Researcher: Which surface of the target does this binder cover?

Modeller: A mostly helical face of an antitoxin SocA-like Panacea domain-containing protein from Hyphomicrobiales, where aromatic and aliphatic side chains lie among charged ones. The 65-residue minibinder lays two helices and their connecting loop across it. All structures and outcomes here are computed, with no measurement behind them.

Researcher: The target sequence is: MTRRDLLLSILAAANGQPYEPVQIQKATFLVLTNLPWLVDEGPAFAFEPYDYGPFDRAVYAEAEQLARDGLAVVRPSPSGRWKTYAASDAGVARGREAMAGLAPEFAHYVDDIARWVRAQDFGTLVRSIYEAYPGMRANSVFVDHRR

The starting binder, our current lead, is: MSERLKEKLKQLKAFEKEFKRFGKKKNRSSEDRERVRQLGRQFLQKLQQLFEVSLDDSAEEAAAQ

What happens with L9->M and F19->D in the binder's first helix? L9 rests against target A132, and F19 against target N34, L35 and Y109.

Modeller: The variant underperforms badly in silico and cannot be placed reliably on the target. Burying a carboxylate where a phenyl ring sat is a plausible cause, though the two changes are not separated.

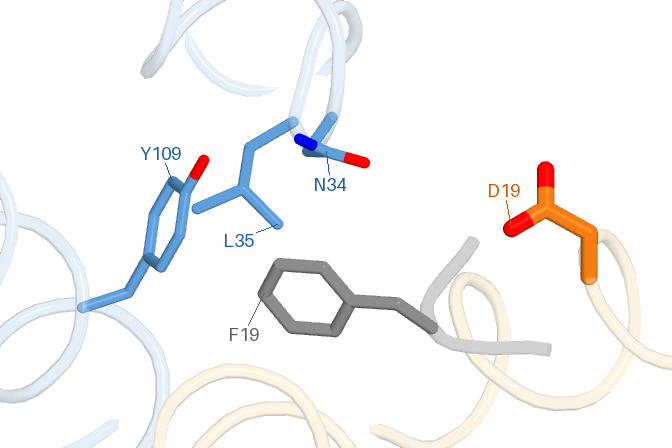
F19->D overlaid on the earlier design's pose, with the old side chain gray, the new one orange, and target N34, L35 and Y109 blue. These views use one predicted model apiece and draw its polar contacts as dashes; a bond that most other predictions lack is treated as absent in the text.

Researcher: What about L5->Q with K24->T? L5 only grazes target E131, while K24 lies against target W37.

Modeller: Together they are predicted to diminish binding greatly, and no dependable binding mode emerges. Threonine may be too short to cover the indole as lysine does, but either change could be responsible.

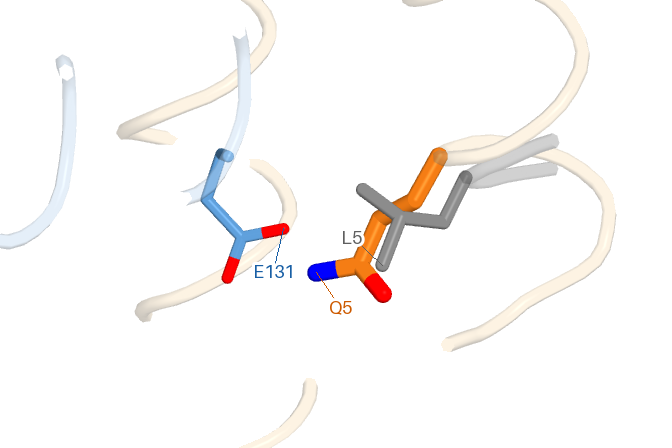
L5->Q beside target E131.

Researcher: In the second helix, V36 contacts target E105 and F106. How does V36->I fare?

Modeller: It is far inferior by the score, with the binder's placement uncertain. Isoleucine adds just one carbon, which suggests there is very little spare room here.

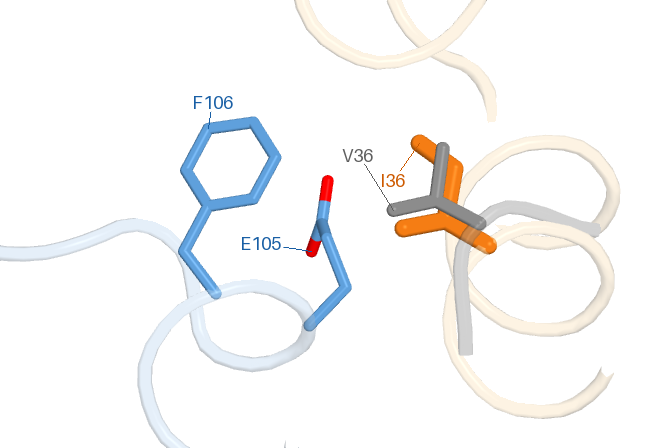
V36->I with target E105 and F106.

Researcher: L47, on the same helix, sits among target L30, W116 and S128. What does L47->A do?

Modeller: It is predicted to destabilize the complex severely. There is no trustworthy structure to inspect, but trimming leucine to a methyl probably leaves a cavity in a largely hydrophobic patch.

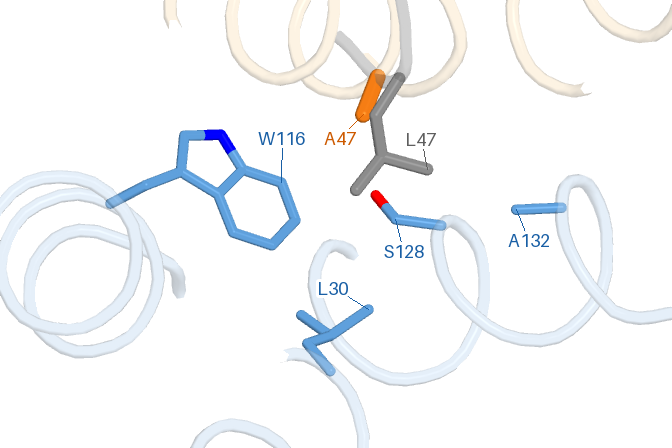
L47->A among target L30, W116, S128 and A132.

Researcher: The binder's loop residue R28 forms a salt bridge with target E105 and leans on F106. And R28->N?

Modeller: That underperforms by a wide margin in silico, without a convincing docked arrangement. Short, neutral asparagine presumably supplies neither the charge for the glutamate nor the reach to the ring.

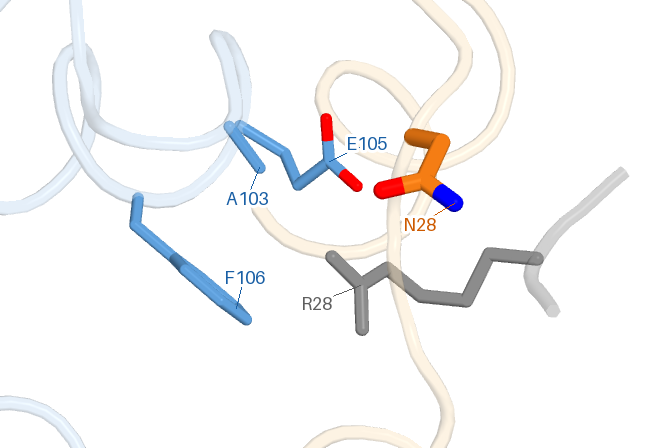
R28->N overlaid on the earlier design's pose, near target A103, E105 and F106.

Researcher: Second-helix R37 lies along target E105 and H108, hydrogen bonding to the histidine. What follows from R37->M?

Modeller: Predicted binding is sharply diminished, and the new contacts cannot be read with confidence. Methionine keeps a long, flexible chain, so the missing piece may be arginine's charged, hydrogen-bonding tip.

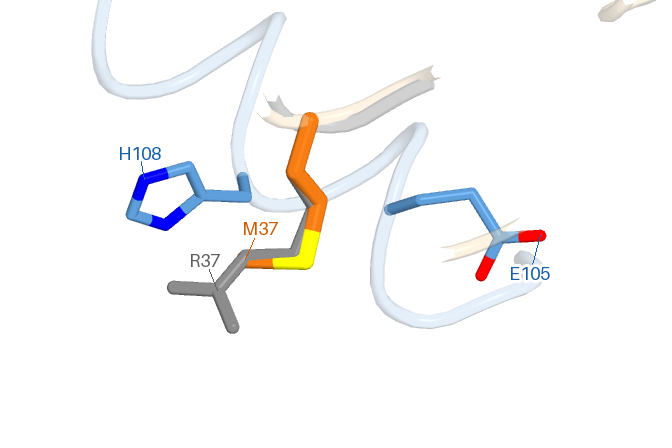
R37->M beside target E105 and H108.

Researcher: Back at F19, which meets target N34, L35 and Y109, what does F19->L give?

Modeller: A variant inferior by the score. Of those partners, leucine keeps only Y109. Contacts shift elsewhere too, with binder E16 settling against target Y133 and binder F43 leaving target L30. The broad ring seems to span this patch better than a smaller hydrophobe.

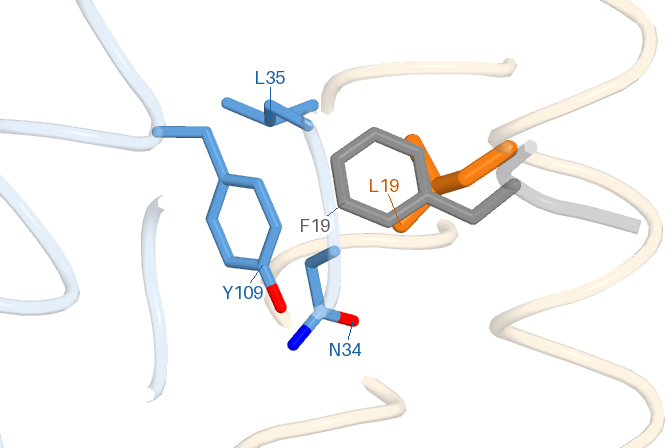
F19->L with target N34, L35 and Y109.

Researcher: Suppose the arginine against target E105 and H108 becomes aromatic, with R37->Y?

Modeller: The complex is predicted to be strongly destabilized, and its geometry is unresolved. Tyrosine can hydrogen bond but is rigid and neutral. As with methionine, the loss of positive charge near target E105 may matter.

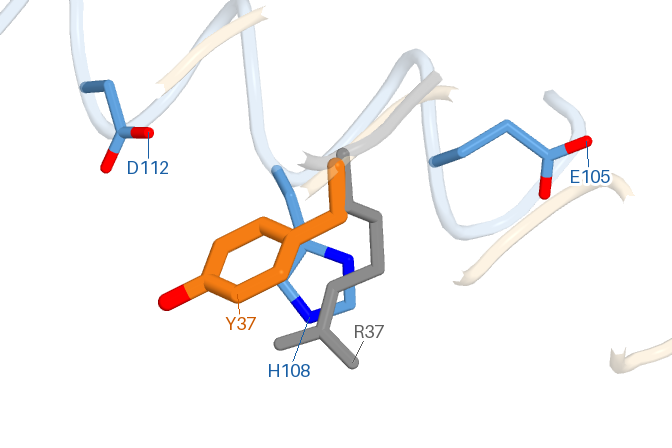
R37->Y overlaid on the earlier design's pose, near target E105, H108 and D112.

Researcher: Take G23->Y with F51->W. First-helix G23 just brushes target W37 and F106, and second-helix F51 covers target T124, R127 and S128.

Modeller: The pair heavily underperforms in silico, with no reliable fit to the target. Both changes add bulk, so crowding is a reasonable guess, at either site or both.

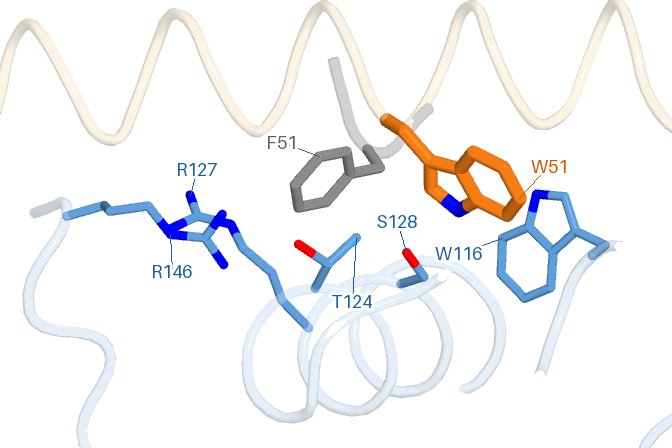
F51->W overlaid on the earlier design's pose, among target W116, T124, R127, S128 and R146.

Researcher: And L5->R with S54->R? L5 hardly reaches target E131, while second-helix S54 touches it and hydrogen bonds to target R127.

Modeller: The score is essentially level, so the current lead stays. Both arginines form salt bridges with target E131, and R54 adds one to target D144. However, the hydrogen bonds from position 54 to R127 go, as does binder L55's contact with it. Gains and losses may simply cancel.

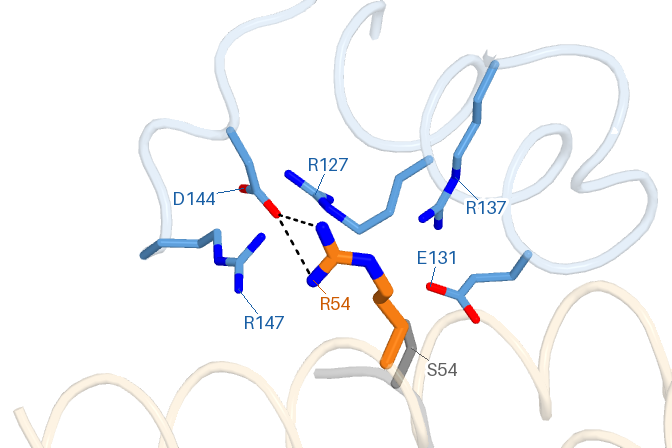
S54->R with target R127, E131, R137, D144 and R147.

Researcher: R41 in the second helix makes only glancing contact with target D112. How about R41->D?

Modeller: It is predicted to diminish binding. The aspartate hydrogen bonds to target H108 but puts a negative charge near D112, and repulsion is the likely cost. Binder L47 also loses target L30, and binder Q48 loses its hydrogen bond to target W116.

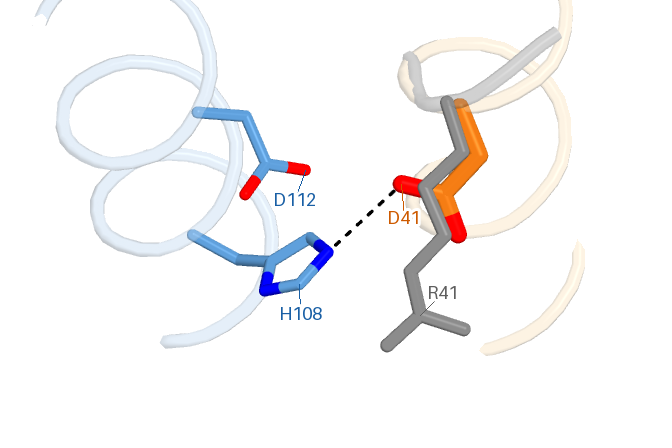
R41->D beside target H108 and D112.

Researcher: What of G23->A with S58->E? G23 skims target W37 and F106, and S58, late in the second helix, hydrogen bonds to target R127.

Modeller: This variant outperforms the current lead in silico and replaces it, so both changes carry forward. The alanine methyl nestles against W37 and F106, and the glutamate forms a salt bridge with R127. Alanine also suits a helix better than glycine. Either change could explain the gain.

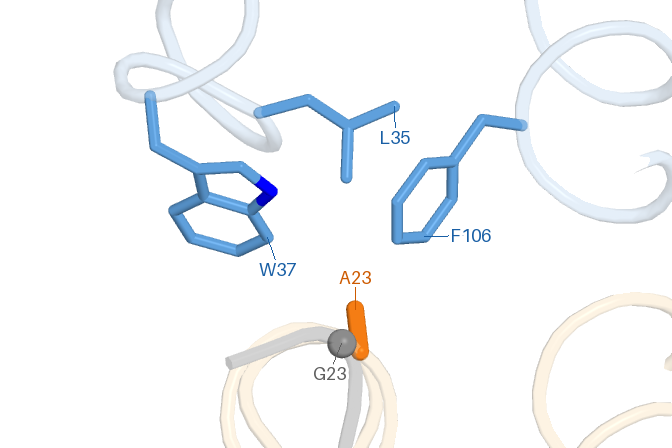
G23->A with target L35, W37 and F106.

Researcher: On that background, F51 lies over target T124, R127 and S128. What does F51->A do?

Modeller: It is predicted to boost binding and joins the current lead. Alanine gives up T124 but keeps R127 and S128, while binder Q48 gains a hydrogen bond to target Q120 and binder S54 rests against R127. A small side chain may let the helix seat more comfortably, consistent with the earlier tryptophan variant.

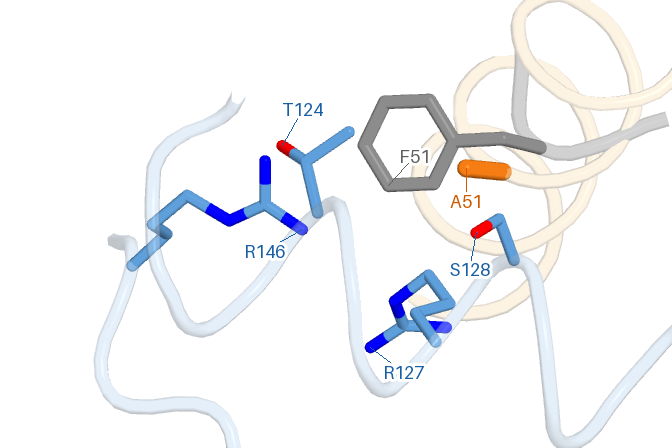
F51->A among target T124, R127, S128 and R146.

Researcher: In the current lead, R41 hydrogen bonds to target H108 and forms a salt bridge with D112. What happens with R41->L?

Modeller: Predicted binding is about unchanged, and the change is not kept. Leucine trades those polar links for simple contact with D112. The salt bridge appears dispensable, so aspartate's penalty probably comes from adding a negative charge more than from removing a positive one.

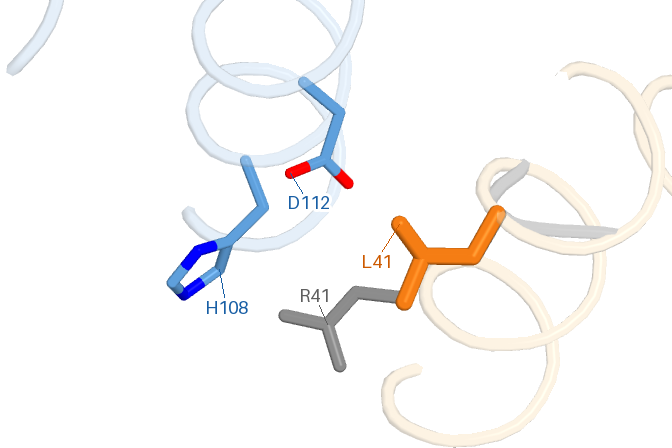
R41->L beside target H108 and D112.

Researcher: L5 still sits at the fringe of target E131. And L5->F?

Modeller: The two designs perform alike in silico, and leucine stays. The ring makes fuller contact with E131, but a hydrophobe against a charged edge residue probably earns little.

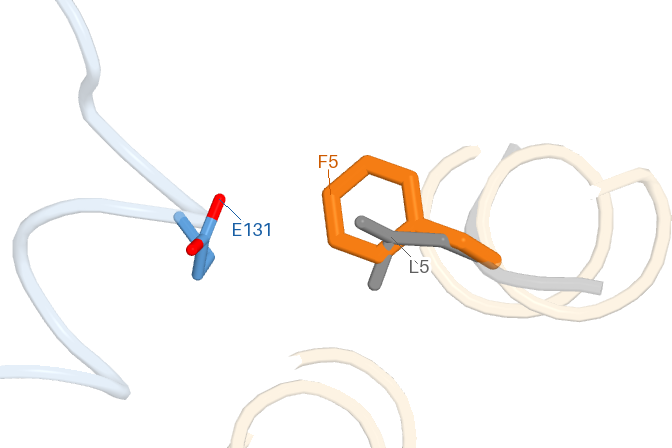
L5->F next to target E131.

Researcher: Midway along the second helix, L44 fits against target D112, I113 and W116. How does L44->I compare?

Modeller: It roughly ties by the score and is not adopted. Isoleucine holds the same partners, with small shifts elsewhere, suggesting that this site accepts either branching pattern in an aliphatic residue of this size.

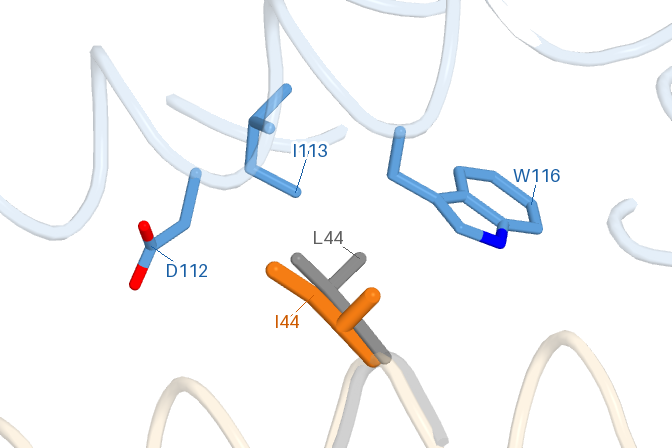
L44->I with target D112, I113 and W116.

Researcher: Then consider R37->K with L44->Y. R37 touches target E105 and H108, and L44 has that same D112, I113 and W116 patch.

Modeller: The combination is far inferior by the score. Lysine retains arginine's partners, but tyrosine loses I113, and binder Q48 no longer bonds to target Q120. A bulky phenol may fit this site poorly, although lysine could also be an inadequate substitute for arginine.

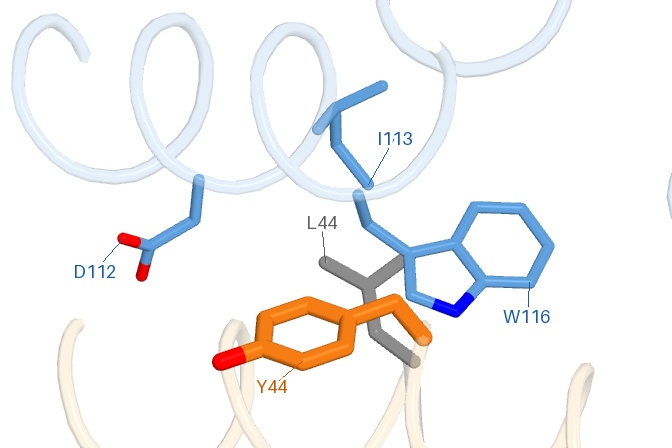
L44->Y with target D112, I113 and W116.

Researcher: First-helix K13 hydrogen bonds to the backbone of target A132. What comes of K13->G?

Modeller: A large predicted destabilization of the complex. Glycine makes no lasting contact, and despite some new contacts elsewhere, hydrogen bonds from binder E16 to target Y133 and from binder K20 to the target T33 backbone disappear. Losing an anchor while loosening the helix could account for this.

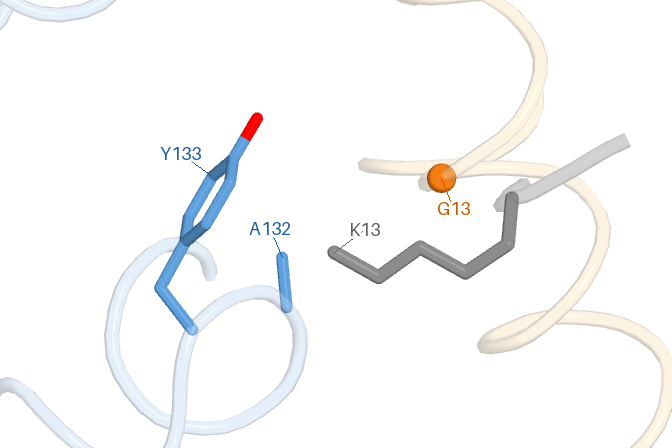
K13->G near target A132 and Y133.

Researcher: Second-helix F43 rests on target L30. What about F43->I?

Modeller: It is superior by the score and becomes the current lead. Isoleucine leaves L30 and only grazes target N34 and Y109. Binder E16 gains a hydrogen bond to N34, while binder K20 loses its bond to target T33 and binder L47 loses target S128. These contacts do not clearly explain the gain.

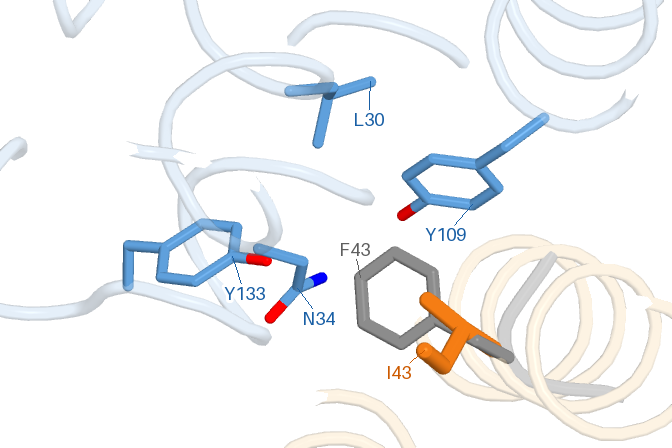
F43->I among target L30, N34, Y109 and Y133.

Researcher: Which design ranks highest overall?

Modeller: The one carrying G23->A, F43->I, F51->A and S58->E. It far outperforms the start in silico, and its interface is predicted with confidence. Its sequence is: MSERLKEKLKQLKAFEKEFKRFAKKKNRSSEDRERVRQLGRQILQKLQQLAEVSLDDEAEEAAAQ

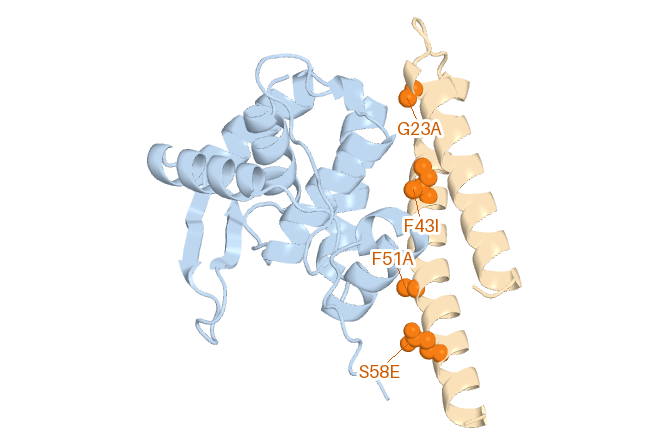
The whole final complex, with the target pale blue, the binder pale orange, and side chains that differ from the start as orange spheres.

Researcher: So what does this target want from a binder?

Modeller: The predictions favor a closely fitted hydrophobic center. Binder F19 spans target N34, L35 and Y109, and binder L47 fills the space by target L30 and W116. Leucine or isoleucine at binder position 44 meets target I113 and W116, while position 36 prefers valine to the larger isoleucine.

Around that center they favor long, basic side chains: binder R28 and R37 near target E105, and binder K13 reaching the backbone of target A132. They also prefer alanine at binder position 51 and isoleucine at 43 to phenylalanine. Binder A23 against target W37 and F106, and binder E58 opposite target R127, are supported as a pair.

They disfavor shrinking binder positions 13, 19, 28 or 47, neutral replacements at 37, and an acid at 41 beside target D112. Aspartate at 19, threonine at 24, tyrosine at 23 or 44 and tryptophan at 51 are suspect, though each appears only alongside another change. Extra contacts around target E131 bring no clear predicted benefit, so side-chain fit looks like a better guide than added contact alone.